A tyrosine on one strand of the target, a glycoside hydrolase from Mycolicibacterium agri, lies beside a helix studded with leucines and alanines. Helix and strand together offer a largely nonpolar surface, edged with exposed backbone and charged side chains, and the binder placed against it is a nanobody of 118 residues. All structures and outcomes described here are computed, and none is measured in an experiment.

Target sequence: MQVDTILAARAVSAAFPEILDIGGVRSDPLKWHPHGLAIDVMIPNARSEEGKALGDSVLAYVLANAERFGVVHAIWRQTIYRPDGSKRVMKSRGSDTANHYDHVHVATKGGGYPSEGQTFLR

Starting nanobody sequence: EVQLVESGGGLVQPGGSLRLSCAASGYTLSTAFTGWYRQAPGKGREFVAAITPGGRPLYADSVKGRFTISRDNSKNTVYLQMNSLRAEDTAVYYCAAYILSLSKFGYWGQGTQVTVSS

Structure prediction before any mutation:
Amino acid sequence: MQVDTILAARAVSAAFPEILDIGGVRSDPLKWHPHGLAIDVMIPNARSEEGKALGDSVLAYVLANAERFGVVHAIWRQTIYRPDGSKRVMKSRGSDTANHYDHVHVATKGGGYPSEGQTFLR
Amino acid sequence: EVQLVESGGGLVQPGGSLRLSCAASGYTLSTAFTGWYRQAPGKGREFVAAITPGGRPLYADSVKGRFTISRDNSKNTVYLQMNSLRAEDTAVYYCAAYILSLSKFGYWGQGTQVTVSS
Repeated sequence: MQVDTILAARAVSAAFPEILDIGGVRSDPLKWHPHGLAIDVMIPNARSEEGKALGDSVLAYVLANAERFGVVHAIWRQTIYRPDGSKRVMKSRGSDTANHYDHVHVATKGGGYPSEGQTFLR
Repeated sequence: EVQLVESGGGLVQPGGSLRLSCAASGYTLSTAFTGWYRQAPGKGREFVAAITPGGRPLYADSVKGRFTISRDNSKNTVYLQMNSLRAEDTAVYYCAAYILSLSKFGYWGQGTQVTVSS
């Protein structure tokens, strides 16, 4: 993952201890995950009221810190959010996972890959 | 209309305490992420503390153990108790809210000055 993406992942993990799984680099038709520009913050019990509140809180936290983390957009519950305060409801892709009902997707500017021994603050 | 009005800023000596208030209107605190940011002269805006809709406090590492965020839902008000203040805490403190149910979801107050000086 690139430096901004690592910083976001570490900060979310520290702020929300109940988050157990943060996905990063993977195959995807779009550039974000394959190029280390995105994370998927997996929300435990995402269909529950507690899960929805947790996902909302993660989303708000990354948007509130968008400049620090280099956030370009985030997606949660079929809605894409941008740091300029705009959002748009997306067309359904047919499943909870495809529609981001089980995770918060965070895309970053990247900032390049870390050097060996580089330290990141939360 | 969403409005956030900060109060409680002022001049205090190092080691002193202040309590900031953010009176919110136009939304209910339990529906939003509400918190505090600060900006010192010549620096970018820095996250300080926030309360999630469920009432969880979140803190920047630089203020953990010294600052306590809380809310009073009956007054729709968020508080920041600042103890053991240092010169580095000198900044304009802004209340901010992220209300994801609204089309414009980010809101900011006008700020209150905190000055820590001997």

Numbering runs sequentially along each chain and follows no antibody scheme. The tyrosine is the target's Y81, and the helix includes its residues D56 to N65. The nanobody's CDR3 spans both, while CDR1, CDR2 and framework residues cover more of the helix, and CDR2 reaches the target's E18. Each variant is made from, and compared with, the best design so far, called the template.

Binding after F33->Y, in CDR1, is predicted to be about the same. Both rings lie against A60 and Y61 of the target helix, and tyrosine also reaches A64. The hydroxyl seems tolerated without being useful, so the template keeps phenylalanine.

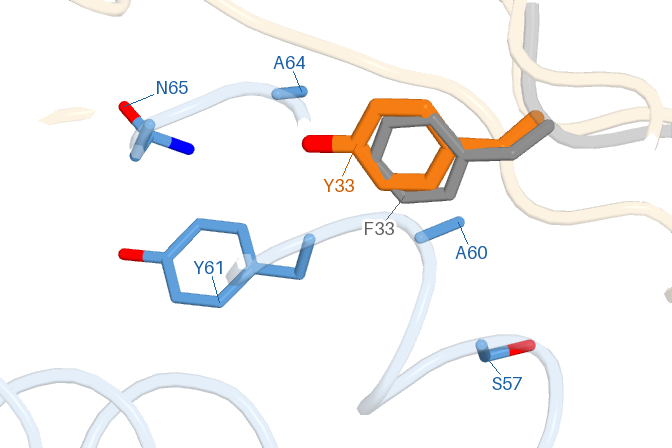
F33->Y near the target's A60, Y61 and A64, with the old side chain gray, the new one orange and target residues blue. In every panel, a dashed line is a polar contact in that particular model; some don't hold up in repeat predictions, and the text doesn't count them.

Following F105->Y, in CDR3, the target is expected to be bound about as well as by the template. Phenylalanine rests on the target's L63, Y81, G85, S86 and K87. Tyrosine gives up K87 but hydrogen-bonds to the backbone of R82, and the binder's framework D61 picks up the target's terminal R122. These exchanges bring no net benefit, and the change is set aside.

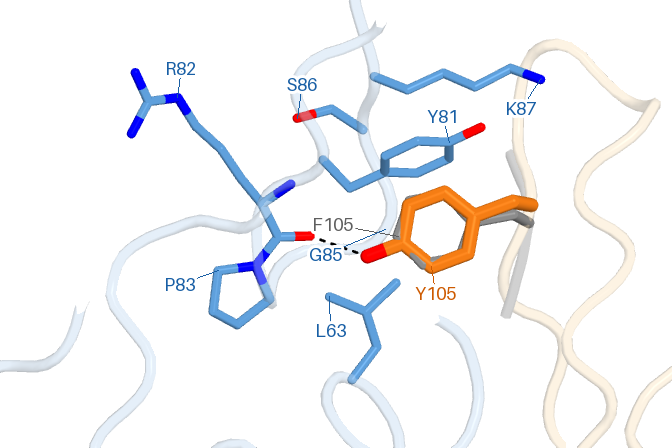
F105->Y among the target's L63, Y81, R82 and G85.

According to the prediction, L100->V in CDR3 makes the binder worse at holding the target. Leucine touches the target's D56, L59 and Y81, and its backbone hydrogen-bonds to K87. Valine keeps that bond and the D56 contact but loses L59 and Y81. It is probably too short to reach the nonpolar surface between helix and strand, and leucine stays.

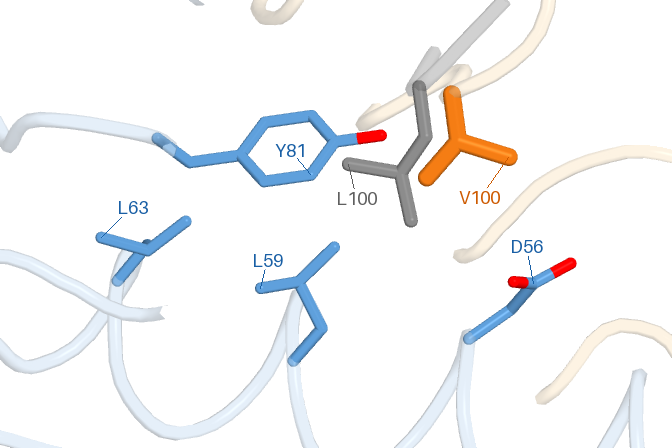
L100->V beside the target's D56, L59 and Y81.

Predicted binding after L102->V, also in CDR3, is weaker. Leucine contributes a backbone hydrogen bond to the target's K87, and with valine the complex has no reliable modelled arrangement. Valine branches close to the backbone and may disturb the loop shape that presents this bond. It is not kept.

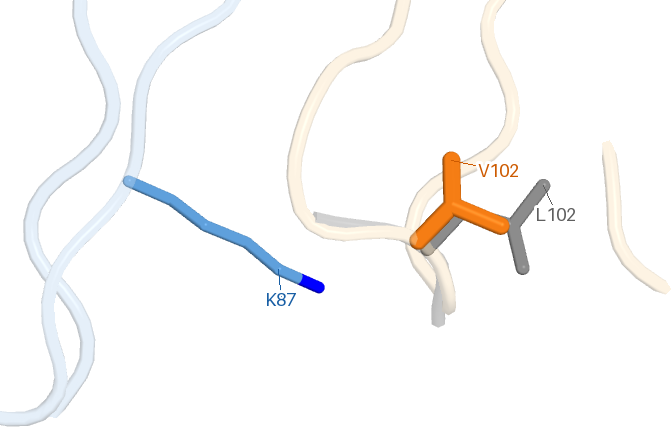
L102->V next to the target's K87.

With F33->I/F105->Y, the target is predicted to be bound less well than by the template. Isoleucine retains the target's A60 but loses Y61, while Y105 bonds to the R82 backbone and no longer lies on Y81, S86 or K87. Since F105->Y alone is neutral, suspicion falls on removing the ring at position 33, though the changes may interact. Both are dropped.

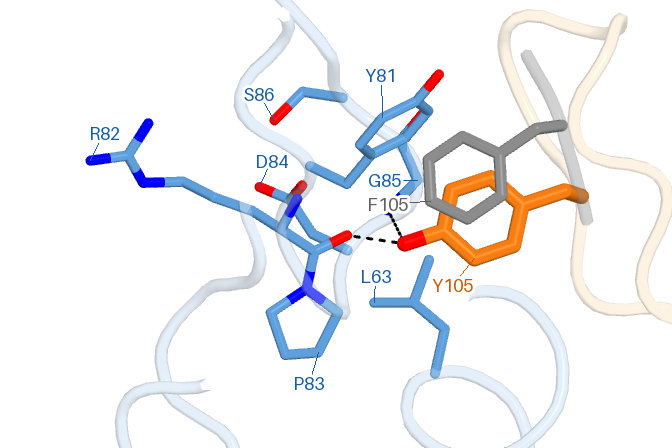
F105->Y, from F33->I/F105->Y, with the target's L63, Y81 and R82.

The prediction for S101->N, in CDR3, leaves the binder no better or worse at holding the target. Either small polar side chain only grazes the target's K87. Elsewhere, the binder's D61 forms a salt bridge with the target's R122, but the binder's K64 brings a like charge close, perhaps offsetting it. Serine remains.

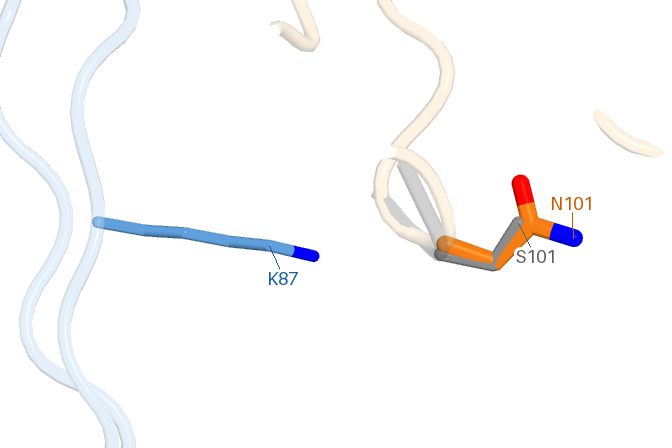
S101->N near the target's K87.

Binding after R56->K/Y98->W is computed to be essentially unchanged. In CDR2, lysine preserves arginine's salt bridge to the target's E18, as either positive side chain can. In CDR3, tryptophan keeps tyrosine's contact with the target's A64 but not with L63. The pair conserves charge and aromatic character, and is tolerated but not adopted.

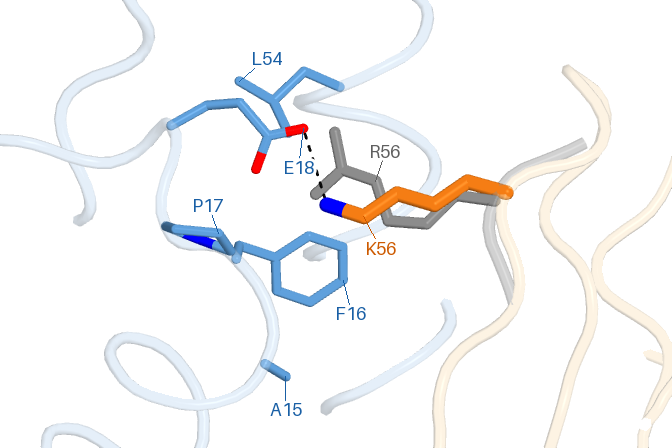
R56->K, from R56->K/Y98->W, near the target's A15, F16 and E18.

Following S103->G, in CDR3, the target is expected to be held less well. Serine merely brushes the target's G85 and K87, and glycine makes no lasting contact, while the binder's D61 gains a hold on the target's R122. The contacts hardly explain the decline. Glycine may leave the loop too flexible, and the template is unchanged.

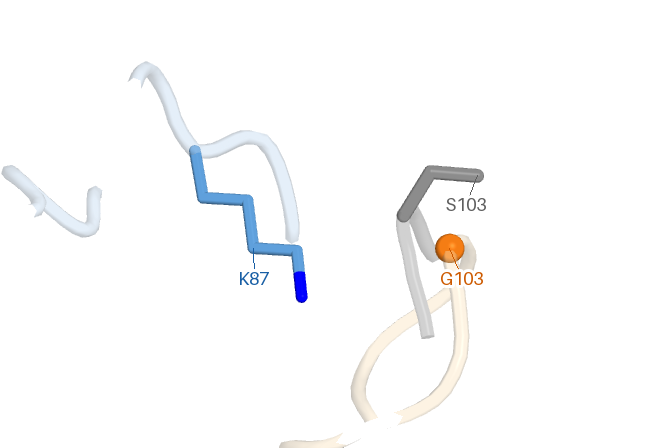
S103->G beside the target's K87.

In the prediction, K104->N in CDR3 neither helps nor harms the binder's hold. Lysine and asparagine both just skim the target's G85, so the positive charge appears to matter little. Lysine is retained.

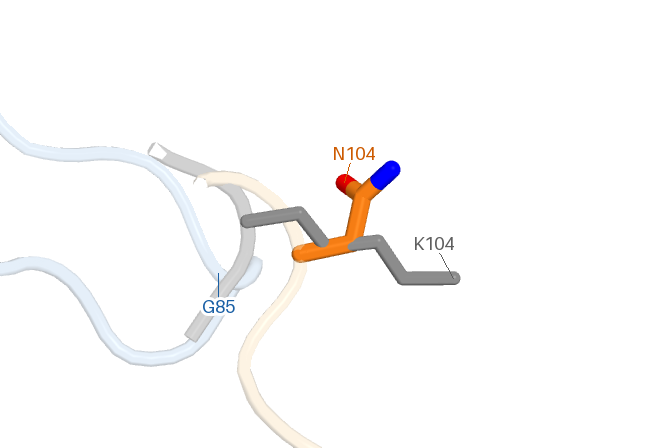
K104->N near the target's G85.

Modelled binding after F33->D/F105->V is much weaker, and no dependable placement emerges for the binder. One ring that covered the target's A60 and Y61 becomes a carboxylate, which is costly to bury. The other, which spanned the target's L63 and Y81, becomes a short branched group. Either could be responsible, and neither is carried forward.

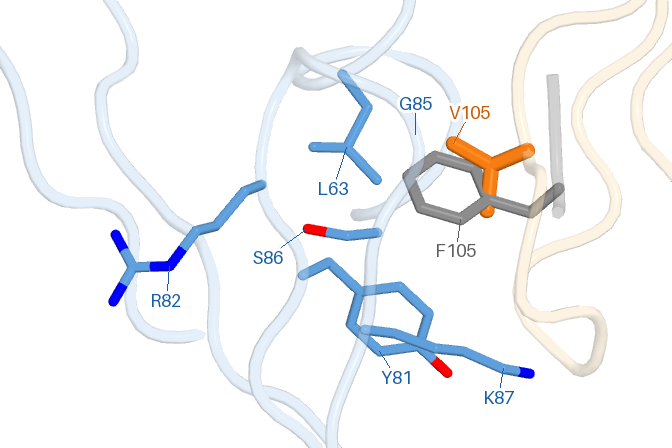
F105->V, from F33->D/F105->V, laid onto the template's pose with the target's L63, Y81 and K87.

With L102->M, the target is predicted to be bound as well as by the template. The backbone bond to the target's K87 survives. The binder's F105 loses K87, and its D61 gains a salt bridge to the target's R122. Methionine, like leucine, has no branch next to the backbone, which may be why it is tolerated where valine is not. Leucine stays.

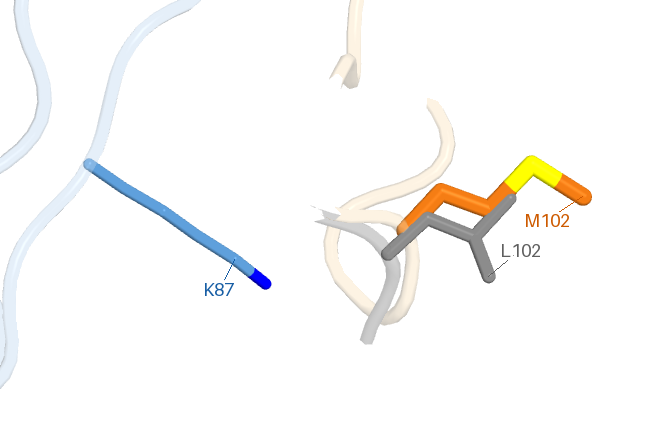
L102->M next to the target's K87.

According to the prediction, L100->F makes the binder better at holding the target. Phenylalanine keeps all of leucine's contacts and adds the target's A60 and L63. Nearby, the binder's Y98 gains the target's A60 and a hydrogen bond to the L63 backbone, and framework F47 reaches A64. The series from valine through leucine to phenylalanine suggests that this space between helix and strand rewards fuller nonpolar filling. The variant becomes the template.

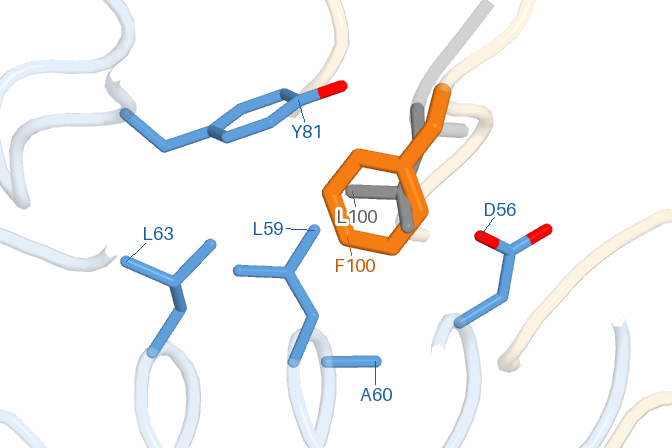
L100->F among the target's D56, L59, A60, L63 and Y81.

Binding after F105->L is predicted to be far weaker. Leucine still touches the target's Y81 and G85 but loses L63, S86 and K87, and the binder's F47 and Y98 give up their new links to the target's A64 and L63 backbone. Given that tyrosine is tolerated here, a broad, flat ring seems necessary to bridge helix and strand. F105 is kept.

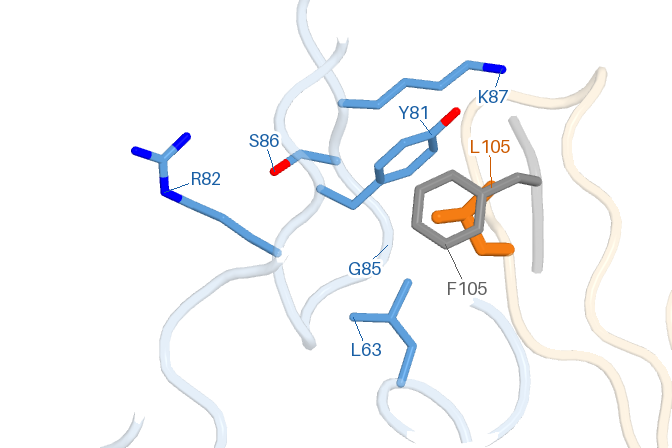
F105->L with the target's L63, Y81, G85 and K87.

Following Y98->N, the target is expected to be bound far less well, and the modelled complex becomes uncertain. Tyrosine covers the target's A60, L63 and A64 and bonds to the L63 backbone. A short polar amide probably cannot cover this nonpolar face, as tryptophan partly can. Tyrosine remains.

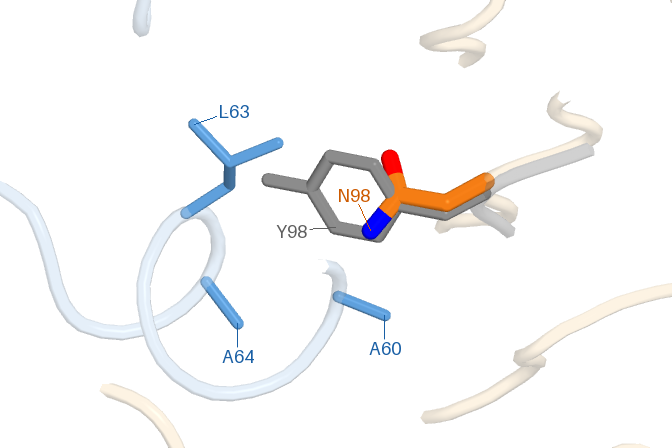
Y98->N facing the target's A60, L63 and A64.

By the prediction, T52->V/F100->Y makes the binder much worse at holding the target, with no trustworthy pose. Valine removes a hydroxyl from the CDR2 residue that touches the target's S57, while tyrosine adds one to the ring seated against L59, L63 and Y81. Burying that hydroxyl without a partner could be costly, but neither change is tested alone. Both are discarded.

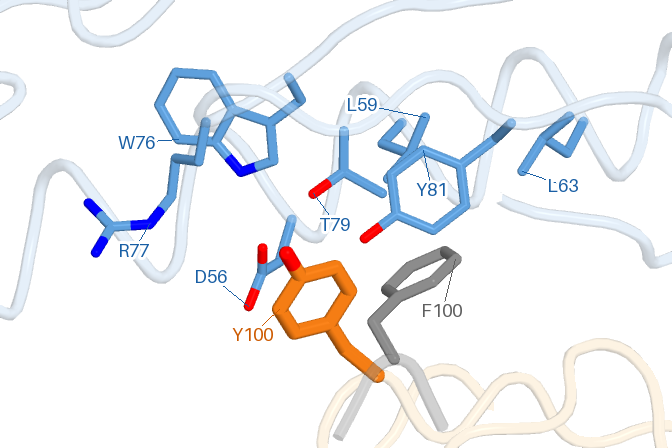
F100->Y, from T52->V/F100->Y, laid onto the template's pose with the target's L59, L63, W76 and Y81.

Predicted binding after P53->A/S103->P is stronger. In CDR2, alanine loses proline's faint touch on the target's S57, and in CDR3, proline grazes K87 just as serine does. The binder's F33 gains the target's A64, while its L58 loses F16. These small shifts do not explain the gain. Proline may steady CDR3, consistent with the decline for glycine, but credit cannot be divided between the changes. Both enter the template.

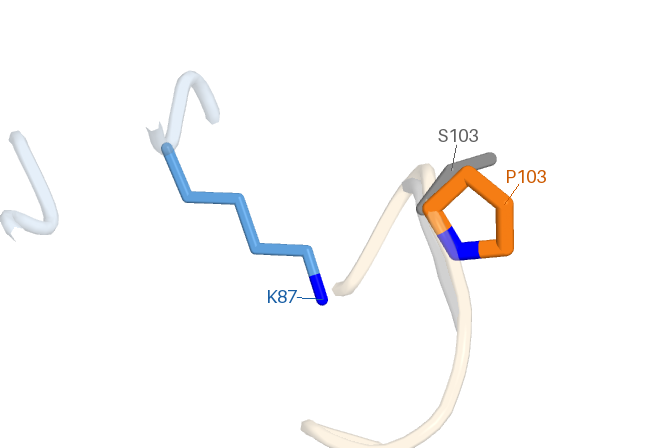
S103->P, from P53->A/S103->P, beside the target's K87.

With K104->R, the target is predicted to be bound about as well as before. Lysine now has no persistent contact, and arginine only skims the target's G85. The position seems largely exposed to solvent, and lysine stays.

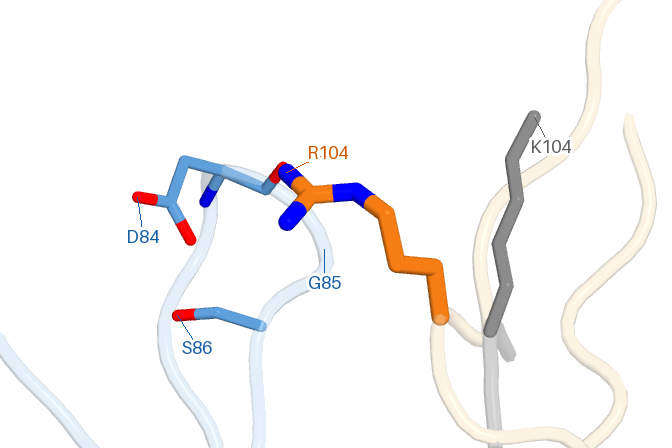
K104->R near the target's D84, G85 and S86.

According to the prediction, G106->L in CDR3 improves the binder's hold. Glycine makes no stable contact, whereas leucine lies against the target's G85, whose lack of a side chain allows close approach. Meanwhile, the binder's F33 loses the target's A64, and its Y98 and F100 lose their hydrogen bonds to L63 and K87. The added nonpolar cover, or a less flexible loop, apparently outweighs these losses. This variant becomes the template.

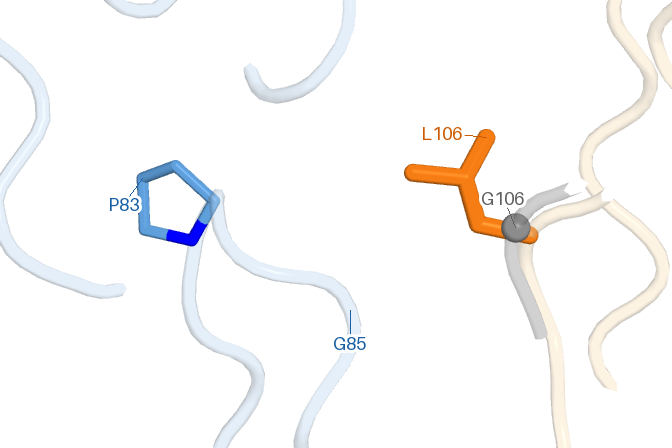
G106->L beside the target's P83 and G85.

Binding after K104->R, repeated on this template, is computed to be about the same. Where lysine has no steady partner, arginine hydrogen-bonds to the backbone of the target's D84. The binder's F100 regains its bond to the target's K87 and F105 forms a backbone bond with G85, but L106 loses G85. More hydrogen bonds do not ensure a better design, and lysine is kept.

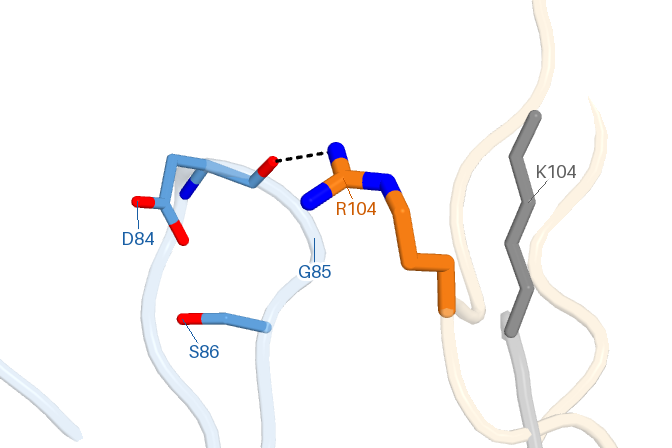
K104->R on the L106 template, near the target's D84, G85 and S86.

The best design overall carries P53->A/L100->F/S103->P/G106->L. It is predicted to bind far better than the starting nanobody, and its interface is modelled with confidence.

Final sequence: EVQLVESGGGLVQPGGSLRLSCAASGYTLSTAFTGWYRQAPGKGREFVAAITAGGRPLYADSVKGRFTISRDNSKNTVYLQMNSLRAEDTAVYYCAAYIFSLPKFLYWGQGTQVTVSS

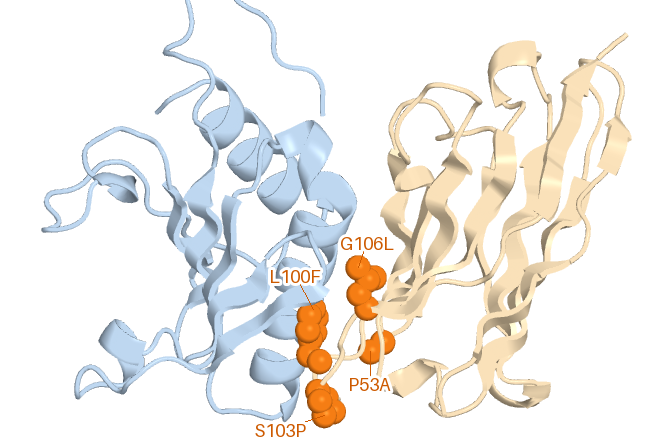
The whole final complex, with the target pale blue, the binder pale orange and the side chains that differ from the start as orange spheres.

For this target, the predictions favor aromatic cover over the helix and the neighboring strand. The binder's F100 fills the space by the target's L59, L63 and Y81, F105 bridges L63 and the strand, and rings at binder positions 98 and 33 cover the helix around A60. They also favor leucine at 106 against the target's G85, leucine or methionine at 102 with its backbone bonded to K87, and proline at 103 together with alanine at 53. A positive residue at binder position 56 pairs with the target's E18 and framework Y37 and F47 meet A64, though their importance is not tested separately. Binder positions 101 and 104 tolerate the polar substitutions tried.

The predictions disfavor replacing the rings with smaller or polar side chains, valine at 102, glycine at 103, and tyrosine at 100 combined with valine at 52. Extra polar contacts at the rim, including those to the target's R122, bring no predicted gain by themselves.